Q: What is the starting design, and how does it sit on its target?

Target, a glycosyl transferase family 28 C-terminal domain-containing protein from Pseudomonadota: MIFLTLGTQLPFDRLVQALDDVAKDLNETIYGQIGHGTYKPANFEADALLTPTEFSKRFEEARVIVGHAGIGTILSGIQAQKPLVLMARQAKHGEHRNDHQLATVSQVRKIDGVYIVEGADDLRSVLKSTELNPMQNAASKSRENLVTSLRNEIWEGRYSV

Binder, a 93-residue minibinder: HHLDDDDEELVERVLSEAIIALHYVERYSREPIIILLELVMMFSEFLEDLGFEDLFEEVVGEAEAAEDPAENLRRFFRRHFRRFRRFRRIFRQ

Here is the predicted structure of the unmutated complex.
């Protein structure tokens, strides 16, 4: 199953429409949490909002998550160890007040298990793949380095003065 | 096992210093989004050990809503220091 999520507040009709176009060519079940946008998908079932329990269930059942490039979505992908297919919201399309998600994409595209898409064609290519890498808790190695750095900056600095 | 008063003060210091670290990471890091993700995952494990497992879901919600995720997360951690203090008061009574 493919699970589409847009977060809770802003429409993302461009992504919903791109996935709807791709859904015509797929034999795989697609389910979407799409907020209150104006585009209504014709080729997959969707709801505006999910309860936390329903969201967790769909997220855990999914083979791959399709979503916006939000930090919360990425955190959920790391926790659930899922492949993430992300499209960045863009200010030029009226999808966000700023382009913070473009900056997010530029940094996270190198993470194993993260796949960046810009339209239906690359979305189709990624979703038709049978060998998508899950996100790993790769942060555990970086976490060890971060803890060491924070300890040195915060704790050691205080005691070495 | 159980946190005593000295352990609870240490936890408050660690949380305060996490807020400072978030500010530091934003200002000096070349990859602030990567470091933000790692920091949140680390502190979610720490907060979960203290019985604040619901905070990860709130962190995800704050990050999803934000135009500036690091700023919202700093506000979120400051706000939850009062919740930690109330938890300590309950166990002392």
């Amino acid at each position: 199953m493919i699970f589409l999520t847009l977060g809770t507040q802003l429409p993302f009709d461009r992504l919903v429409q791109a996935l709807d176009d791709v859904a015509k060519d797929l034999n795989e079940t697609i389910y979407g949490q799409i907020g209150h946008g104006t585009y209504k998908p014709a080729n997959f079932e969707a709801d505006a909002l999910l309860t936390p329990t329903e969201f967790s269930k769909r997220f855990e059942e999914a083979r791959v998550i399709v979503g916006h490039a939000g930090i919360g979505t990425i955190l959920s992908g790391i926790q659930a160890q899922k492949p993430l297919v992300l499209m960045a919201r863009q200010a030029k399309h009226g999808e966000h007040r700023n382009d913070h998600q473009l900056a997010t994409v530029s940094q996270v595209r190198k993470i194993d298990g993260v796949y960046i898409v810009e339209g239906a064609d690359d979305l189709r290519s990624v979703l038709k793949s049978t060998e998508l890498n899950p996100m790993q808790n790769a942060a555990s190695k970086s976490r060890e380095n971060l803890v060491t750095s924070l300890r040195n900056e915060i704790w050691e600095g205080r005691y070495s003065v | 096992h159980h946190l005593d008063d000295d352990d609870e003060e240490l936890v408050e210091r660690v949380l305060s210093e996490a807020i400072i670290a978030l500010h530091y990471v934003e200002r000096y890091s070349r990859e602030p989004i990567i470091i933000l993700l790692e920091l949140v995952m680390m502190f979610s494990e720490f907060l979960e050990d203290l019985g604040f497992e619901d905070l990860f879901e709130e962190v995800v919600g704050e990050a999803e809503a934000a135009e500036d995720p690091a700023e919202n997360l700093r506000r979120f951690f400051r706000r939850h220091f009062r919740r930690f203090r109330r938890f300590r008061r309950i166990f002392r009574q």

A: The binder's second and third helices cover a largely hydrophobic patch around target I71, L75 and I78. Nearby, binder I33 rests against target T104 and Q107, and binder M42 against target R143 and V147. Among the polar contacts, binder E31 forms a salt bridge with target K110, and binder E64 hydrogen-bonds to target H68 and T73. All structures and binding effects here are computed estimates that no experiment has checked.

Q: With that design as the parent, what does E17M/P32Y do?

A: The predicted effect is negative. In the parent, E17 on helix 1 lies against target W155, and P32 at the start of helix 2 grazes target Q107. The variant cannot be placed reliably, so its contacts are unknown. Losing a proline suited to starting a helix may matter, but either mutation could be responsible.

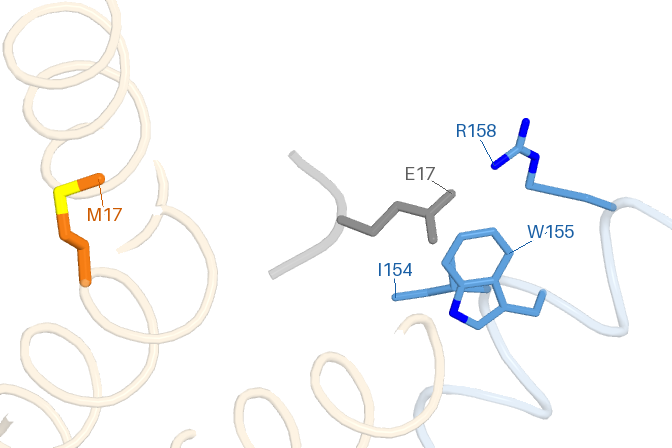
E17M overlaid on the parent's pose, with the old side chain gray, the new one orange, and target I154, W155 and R158 blue. Dashes in these pictures mark polar contacts in a single prediction; the discussion ignores those that don't recur across predictions.

Q: What about I33N/F56Y?

A: The modelled interaction gets weaker. Binder I33 normally sits among target I71, T104 and Q107, while F56 on binder helix 3 covers target L75 and Q79. No dependable pose emerges, but both mutations bring polar groups to partly hydrophobic sites, where burying them is probably costly.

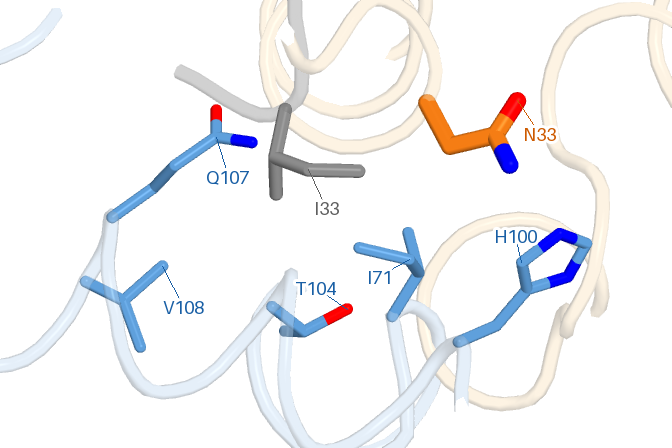
I33N on the parent's pose, among target I71, T104 and Q107.

Q: How does L37Y/A65T fare?

A: It has a negative predicted effect. L37 on binder helix 2 fits against target I71, I74 and L75, whereas binder loop residue A65 only brushes target Q9. Tyrosine may be too large and polar for the leucine's site, though the variant's placement is uncertain and the mutations are not separated.

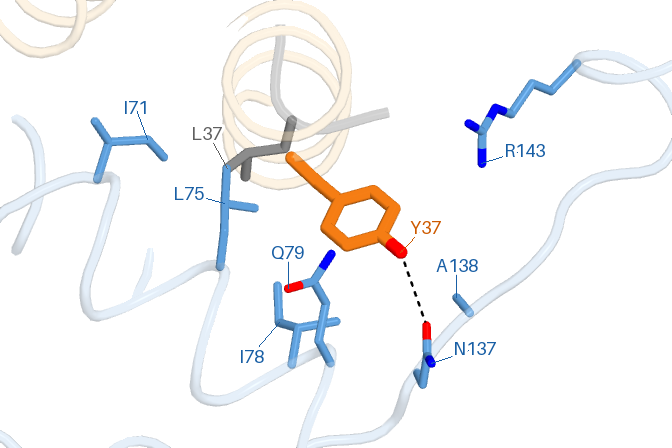
L37Y with target I71, L75 and I78.

Q: And D6E/L39F?

A: The predicted effect is roughly neutral, so the parent stays. Binder position 6 on helix 1 has no lasting target contact with either acid. On helix 2, L39 skims target L150 and the larger F39 leans on target L146, without an evident net benefit.

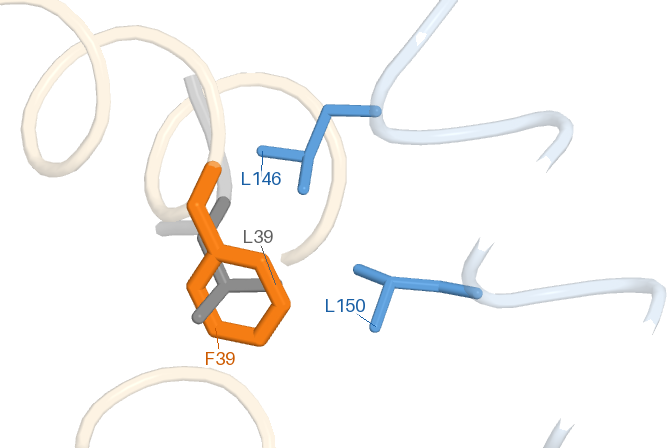
L39F beside target L146 and L150.

Q: What happens with A21L/I33T?

A: The modelled interaction is about unchanged, and neither mutation is kept. Binder position 21 on helix 1 stays at the fringe of target L150 and I154. Binder T33 loses contact with target I71, but keeps target T104 and Q107 and adds a hydrogen bond to the latter. Threonine branches like isoleucine, so it may preserve the fit while trading some packing for a polar bond.

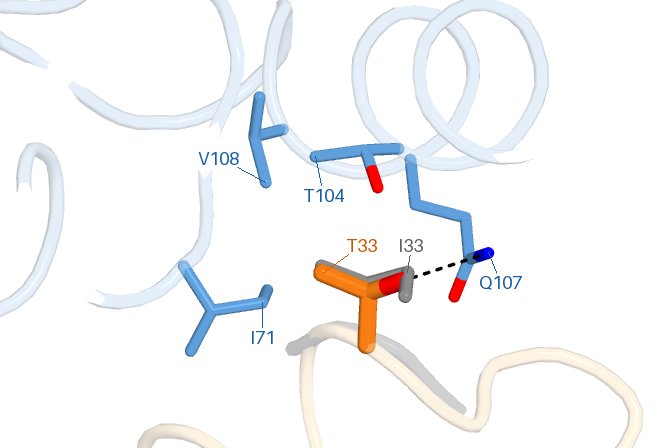
I33T with target I71, T104, Q107 and V108.

Q: What does V14I/E31D give?

A: A weaker modelled interaction. V14 on binder helix 1 has no persistent target contact, while binder loop residue E31 pairs with target K110. Aspartate keeps the charge but is one carbon shorter and might not reach. Without a trustworthy pose, that remains a guess, and V14I could contribute.

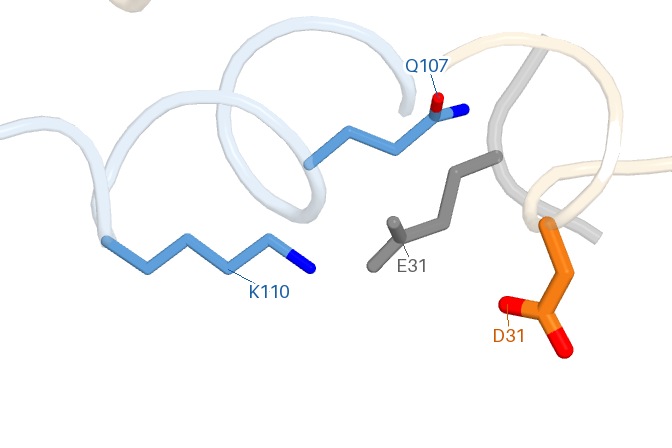
E31D on the parent's pose, near target Q107 and K110.

Q: And S16R alone?

A: Predicted binding hardly changes, and the parent remains. S16 on binder helix 1 makes no regular contact, whereas arginine reaches target W155, and binder R13 picks up target Y159. Arginine can lie well against aromatic rings, but these contacts seem to add little.

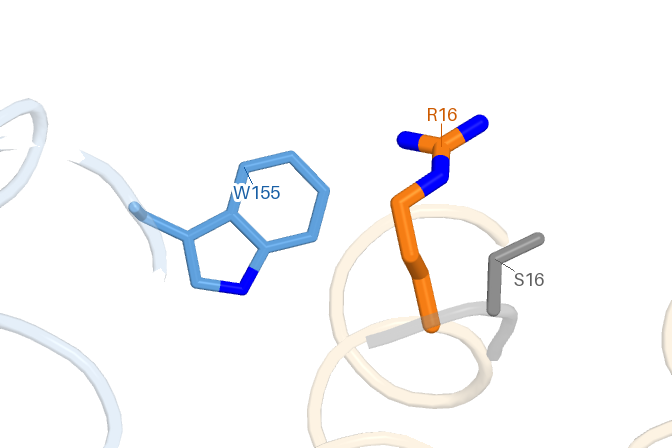
S16R next to target W155.

Q: What does M42Y do?

A: The modelled interaction gets much stronger, and this variant becomes the parent. On binder helix 2, tyrosine keeps methionine's contacts with target R143 and V147 and adds target E144. Its broad, rigid ring and polar tip plausibly suit this mix of hydrophobic and charged residues.

The surroundings adjust too. Binder E38 gains a salt bridge to target R143, and binder V25 and L37 reach target L150 and I78, respectively. Binder I34 loses target V108 and I111.

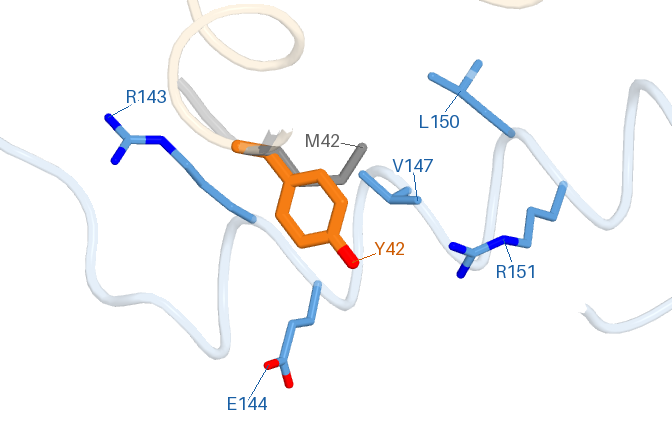
M42Y with target R143, E144 and V147.

Q: How does E45Q/E64T compare with this parent?

A: The predicted effect is strongly negative. E45 on binder helix 2 only grazes target R143, but E64 on helix 3 hydrogen-bonds to target H68 and T73 and to the backbone of target G72 and T73. A short, neutral threonine is unlikely to maintain that network. This makes E64T the likelier cause, although the pair yields no reliable pose.

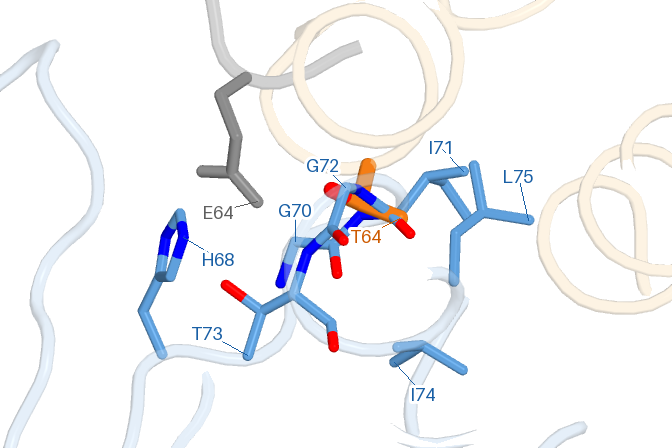
E64T on the parent's pose, near target H68, G72 and T73.

Q: What about E31D/A66Q?

A: The modelled interaction becomes far weaker. In the parent's loops, E31 pairs with target K110 and A66 lightly touches target Q9. The variant has no well-defined placement. Both variants containing E31D lose ground, which suggests that glutamate's reach matters, but neither isolates it.

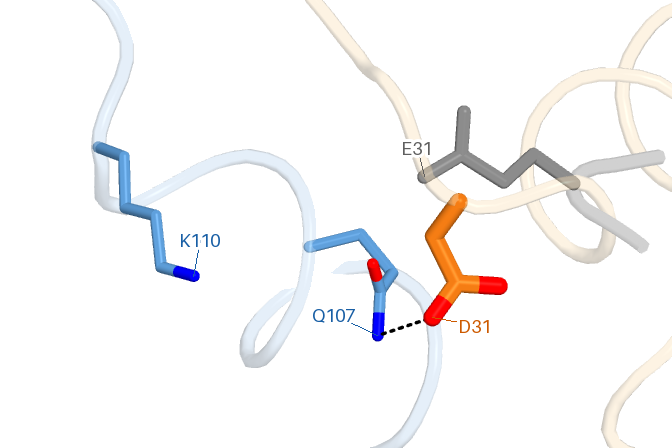
E31D with target Q107 and K110.

Q: And E64D/A66R?

A: Here the predicted effect is negative. Binder D64 still bonds to the backbone of target G72 but loses target H68 and T73, while binder R66 merely brushes target H96. Elsewhere, binder L39 replaces E38 against target L146, and binder V25 leaves target L150. The shorter acid appears unable to span the polar site, though the arginine may share the blame.

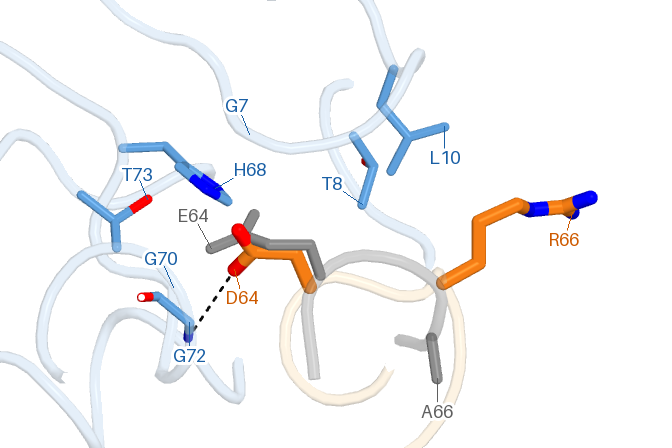
E64D/A66R with target T8, H68, G72 and T73.

Q: What comes of E45D/A65D?

A: A stronger modelled interaction, so both mutations join M42Y in the parent. Binder A65 offers just a backbone hydrogen bond to target Q9. Aspartate there bonds to target T8 and the backbone of T8 and Q9, and rests against Q9. Binder D45 stays marginal, near target Q79 and R143, and some packing on target I71, H100 and L150 is lost elsewhere. A carboxylate suits a loop's exposed backbone NH groups, so A65D is a plausible explanation, though it is not tested alone.

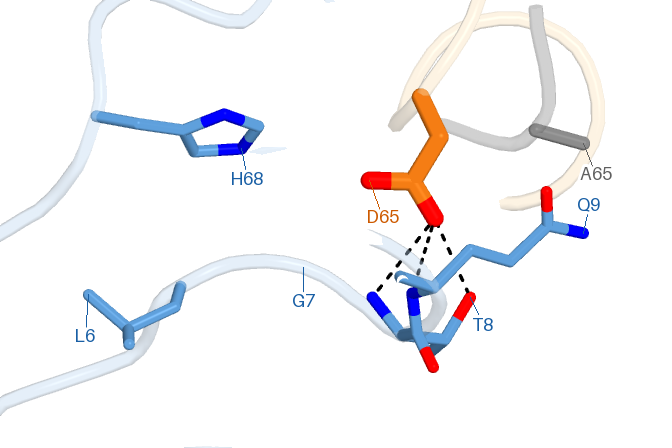
A65D beside target G7, T8 and Q9.

Q: What does E38I do to that design?

A: Its predicted effect is large and negative. E38 on binder helix 2 forms a salt bridge with target R143 and lies against target L146. Isoleucine could offer packing but cannot pair with a charge. The lost salt bridge is a reasonable suspect, with no dependable pose to confirm it.

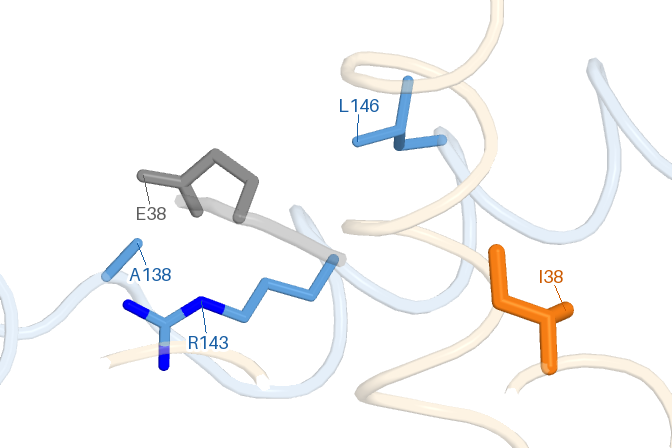
E38I on the parent's pose, near target A138, R143 and L146.

Q: How about D45E/F46K?

A: The predicted effect is positive, making this the parent. On binder helix 2, position 45 returns to glutamate and swaps faint contacts with target Q79 and R143 for one with target S140. Binder position 46 has no consistent target contact before or after. Farther away, binder Y28 gains target I154 and the binder's A66 backbone bonds to target H100, while binder E67 loses its packing against target R97. The contacts at the mutated positions do not explain the gain.

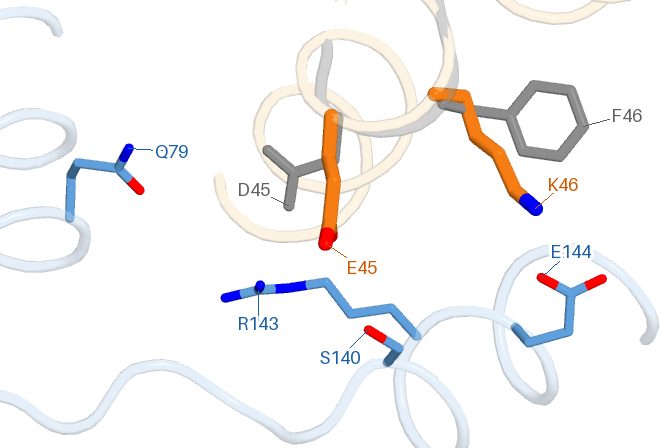
D45E/F46K with target Q79, S140, R143 and E144.

Q: What happens with M41E/Y42K?

A: The modelled interaction weakens sharply. On the parent's helix 2, M41 lies across target L75, I78, Q79 and R143, and binder Y42 covers target R143, E144 and V147. The variant cannot be positioned with confidence. Despite the charged target residues nearby, these sites probably need nonpolar bulk, and burying charges there would be costly.

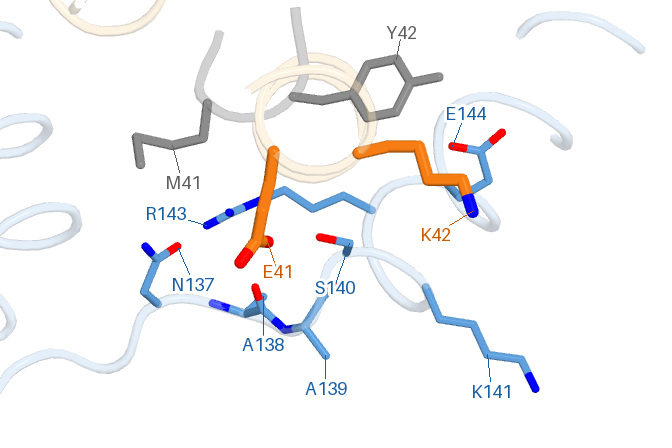
M41E/Y42K on the parent's pose, near target S140, R143 and E144.

Q: And P32K/A66T?

A: That pair has a strongly negative predicted effect. In this parent, P32 rests on target Q107, and the backbone of binder A66 bonds to target H100. Replacing the proline could loosen the start of helix 2, and a branched threonine could reshape the loop. With the variant's pose unresolved, both ideas are tentative.

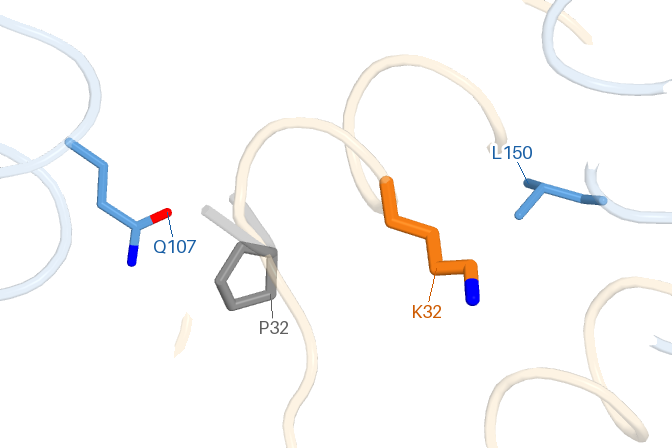
P32K on the parent's pose, with target Q107 and L150.

Q: What does F56T do?

A: The modelled interaction gets much weaker. F56 on binder helix 3 spans target L75, S76 and Q79, whereas threonine reaches only Q79. The bond from binder A66 to target H100 also disappears. New contacts elsewhere with target I71, Q107 and W155 do not compensate, suggesting that the ring's coverage of target L75 matters.

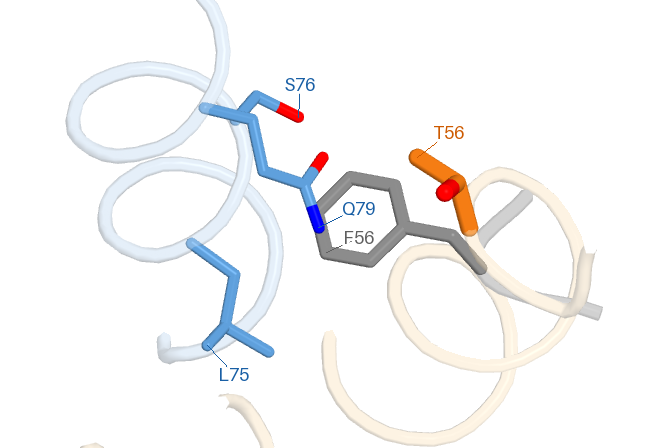
F56T with target L75, S76 and Q79.

Q: Which design comes out best overall?

A: The one carrying M42Y/F46K/A65D, with position 45 back at its original glutamate. Its modelled interaction is much stronger than the starting design's, and its interface is predicted with confidence.

Its sequence: HHLDDDDEELVERVLSEAIIALHYVERYSREPIIILLELVMYFSEKLEDLGFEDLFEEVVGEAEDAEDPAENLRRFFRRHFRRFRRFRRIFRQ

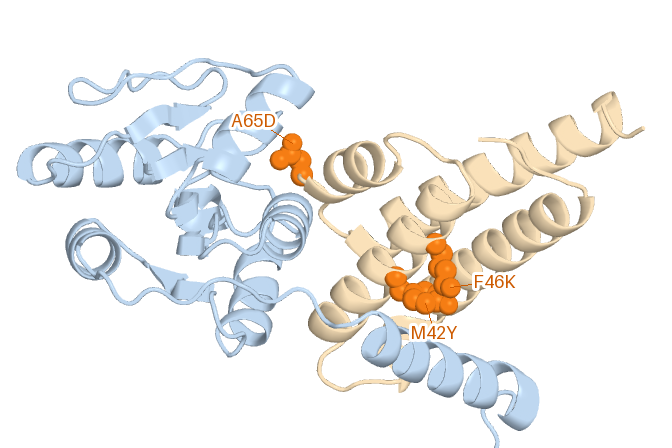
The final complex, with the target pale blue, the binder pale orange and the M42Y/F46K/A65D side chains as orange spheres.

Q: What does this target want from a binder?

A: The predictions favor a hydrophobic center, with binder L37, M41 and F56 covering the target helix from I71 to Q79. Beside it, they favor tyrosine at binder position 42, against target R143, E144 and V147, the only gain traced to a single mutation.

Around that center, they favor acids of suitable length: binder E31 for target K110, binder E38 for target R143, binder E64 for target H68 and T73, and binder D65 for target T8 and Q9. Apart from E38, the evidence for these comes from paired mutations. Binder position 33 appears to accept isoleucine or threonine, and K46 is kept without a clear interface role.

The predictions argue against shortening binder E31 or E64, making E38 hydrophobic, shrinking F56, or putting charges at positions 41 and 42. Replacing binder P32 or A66 also looks risky, although neither is changed alone.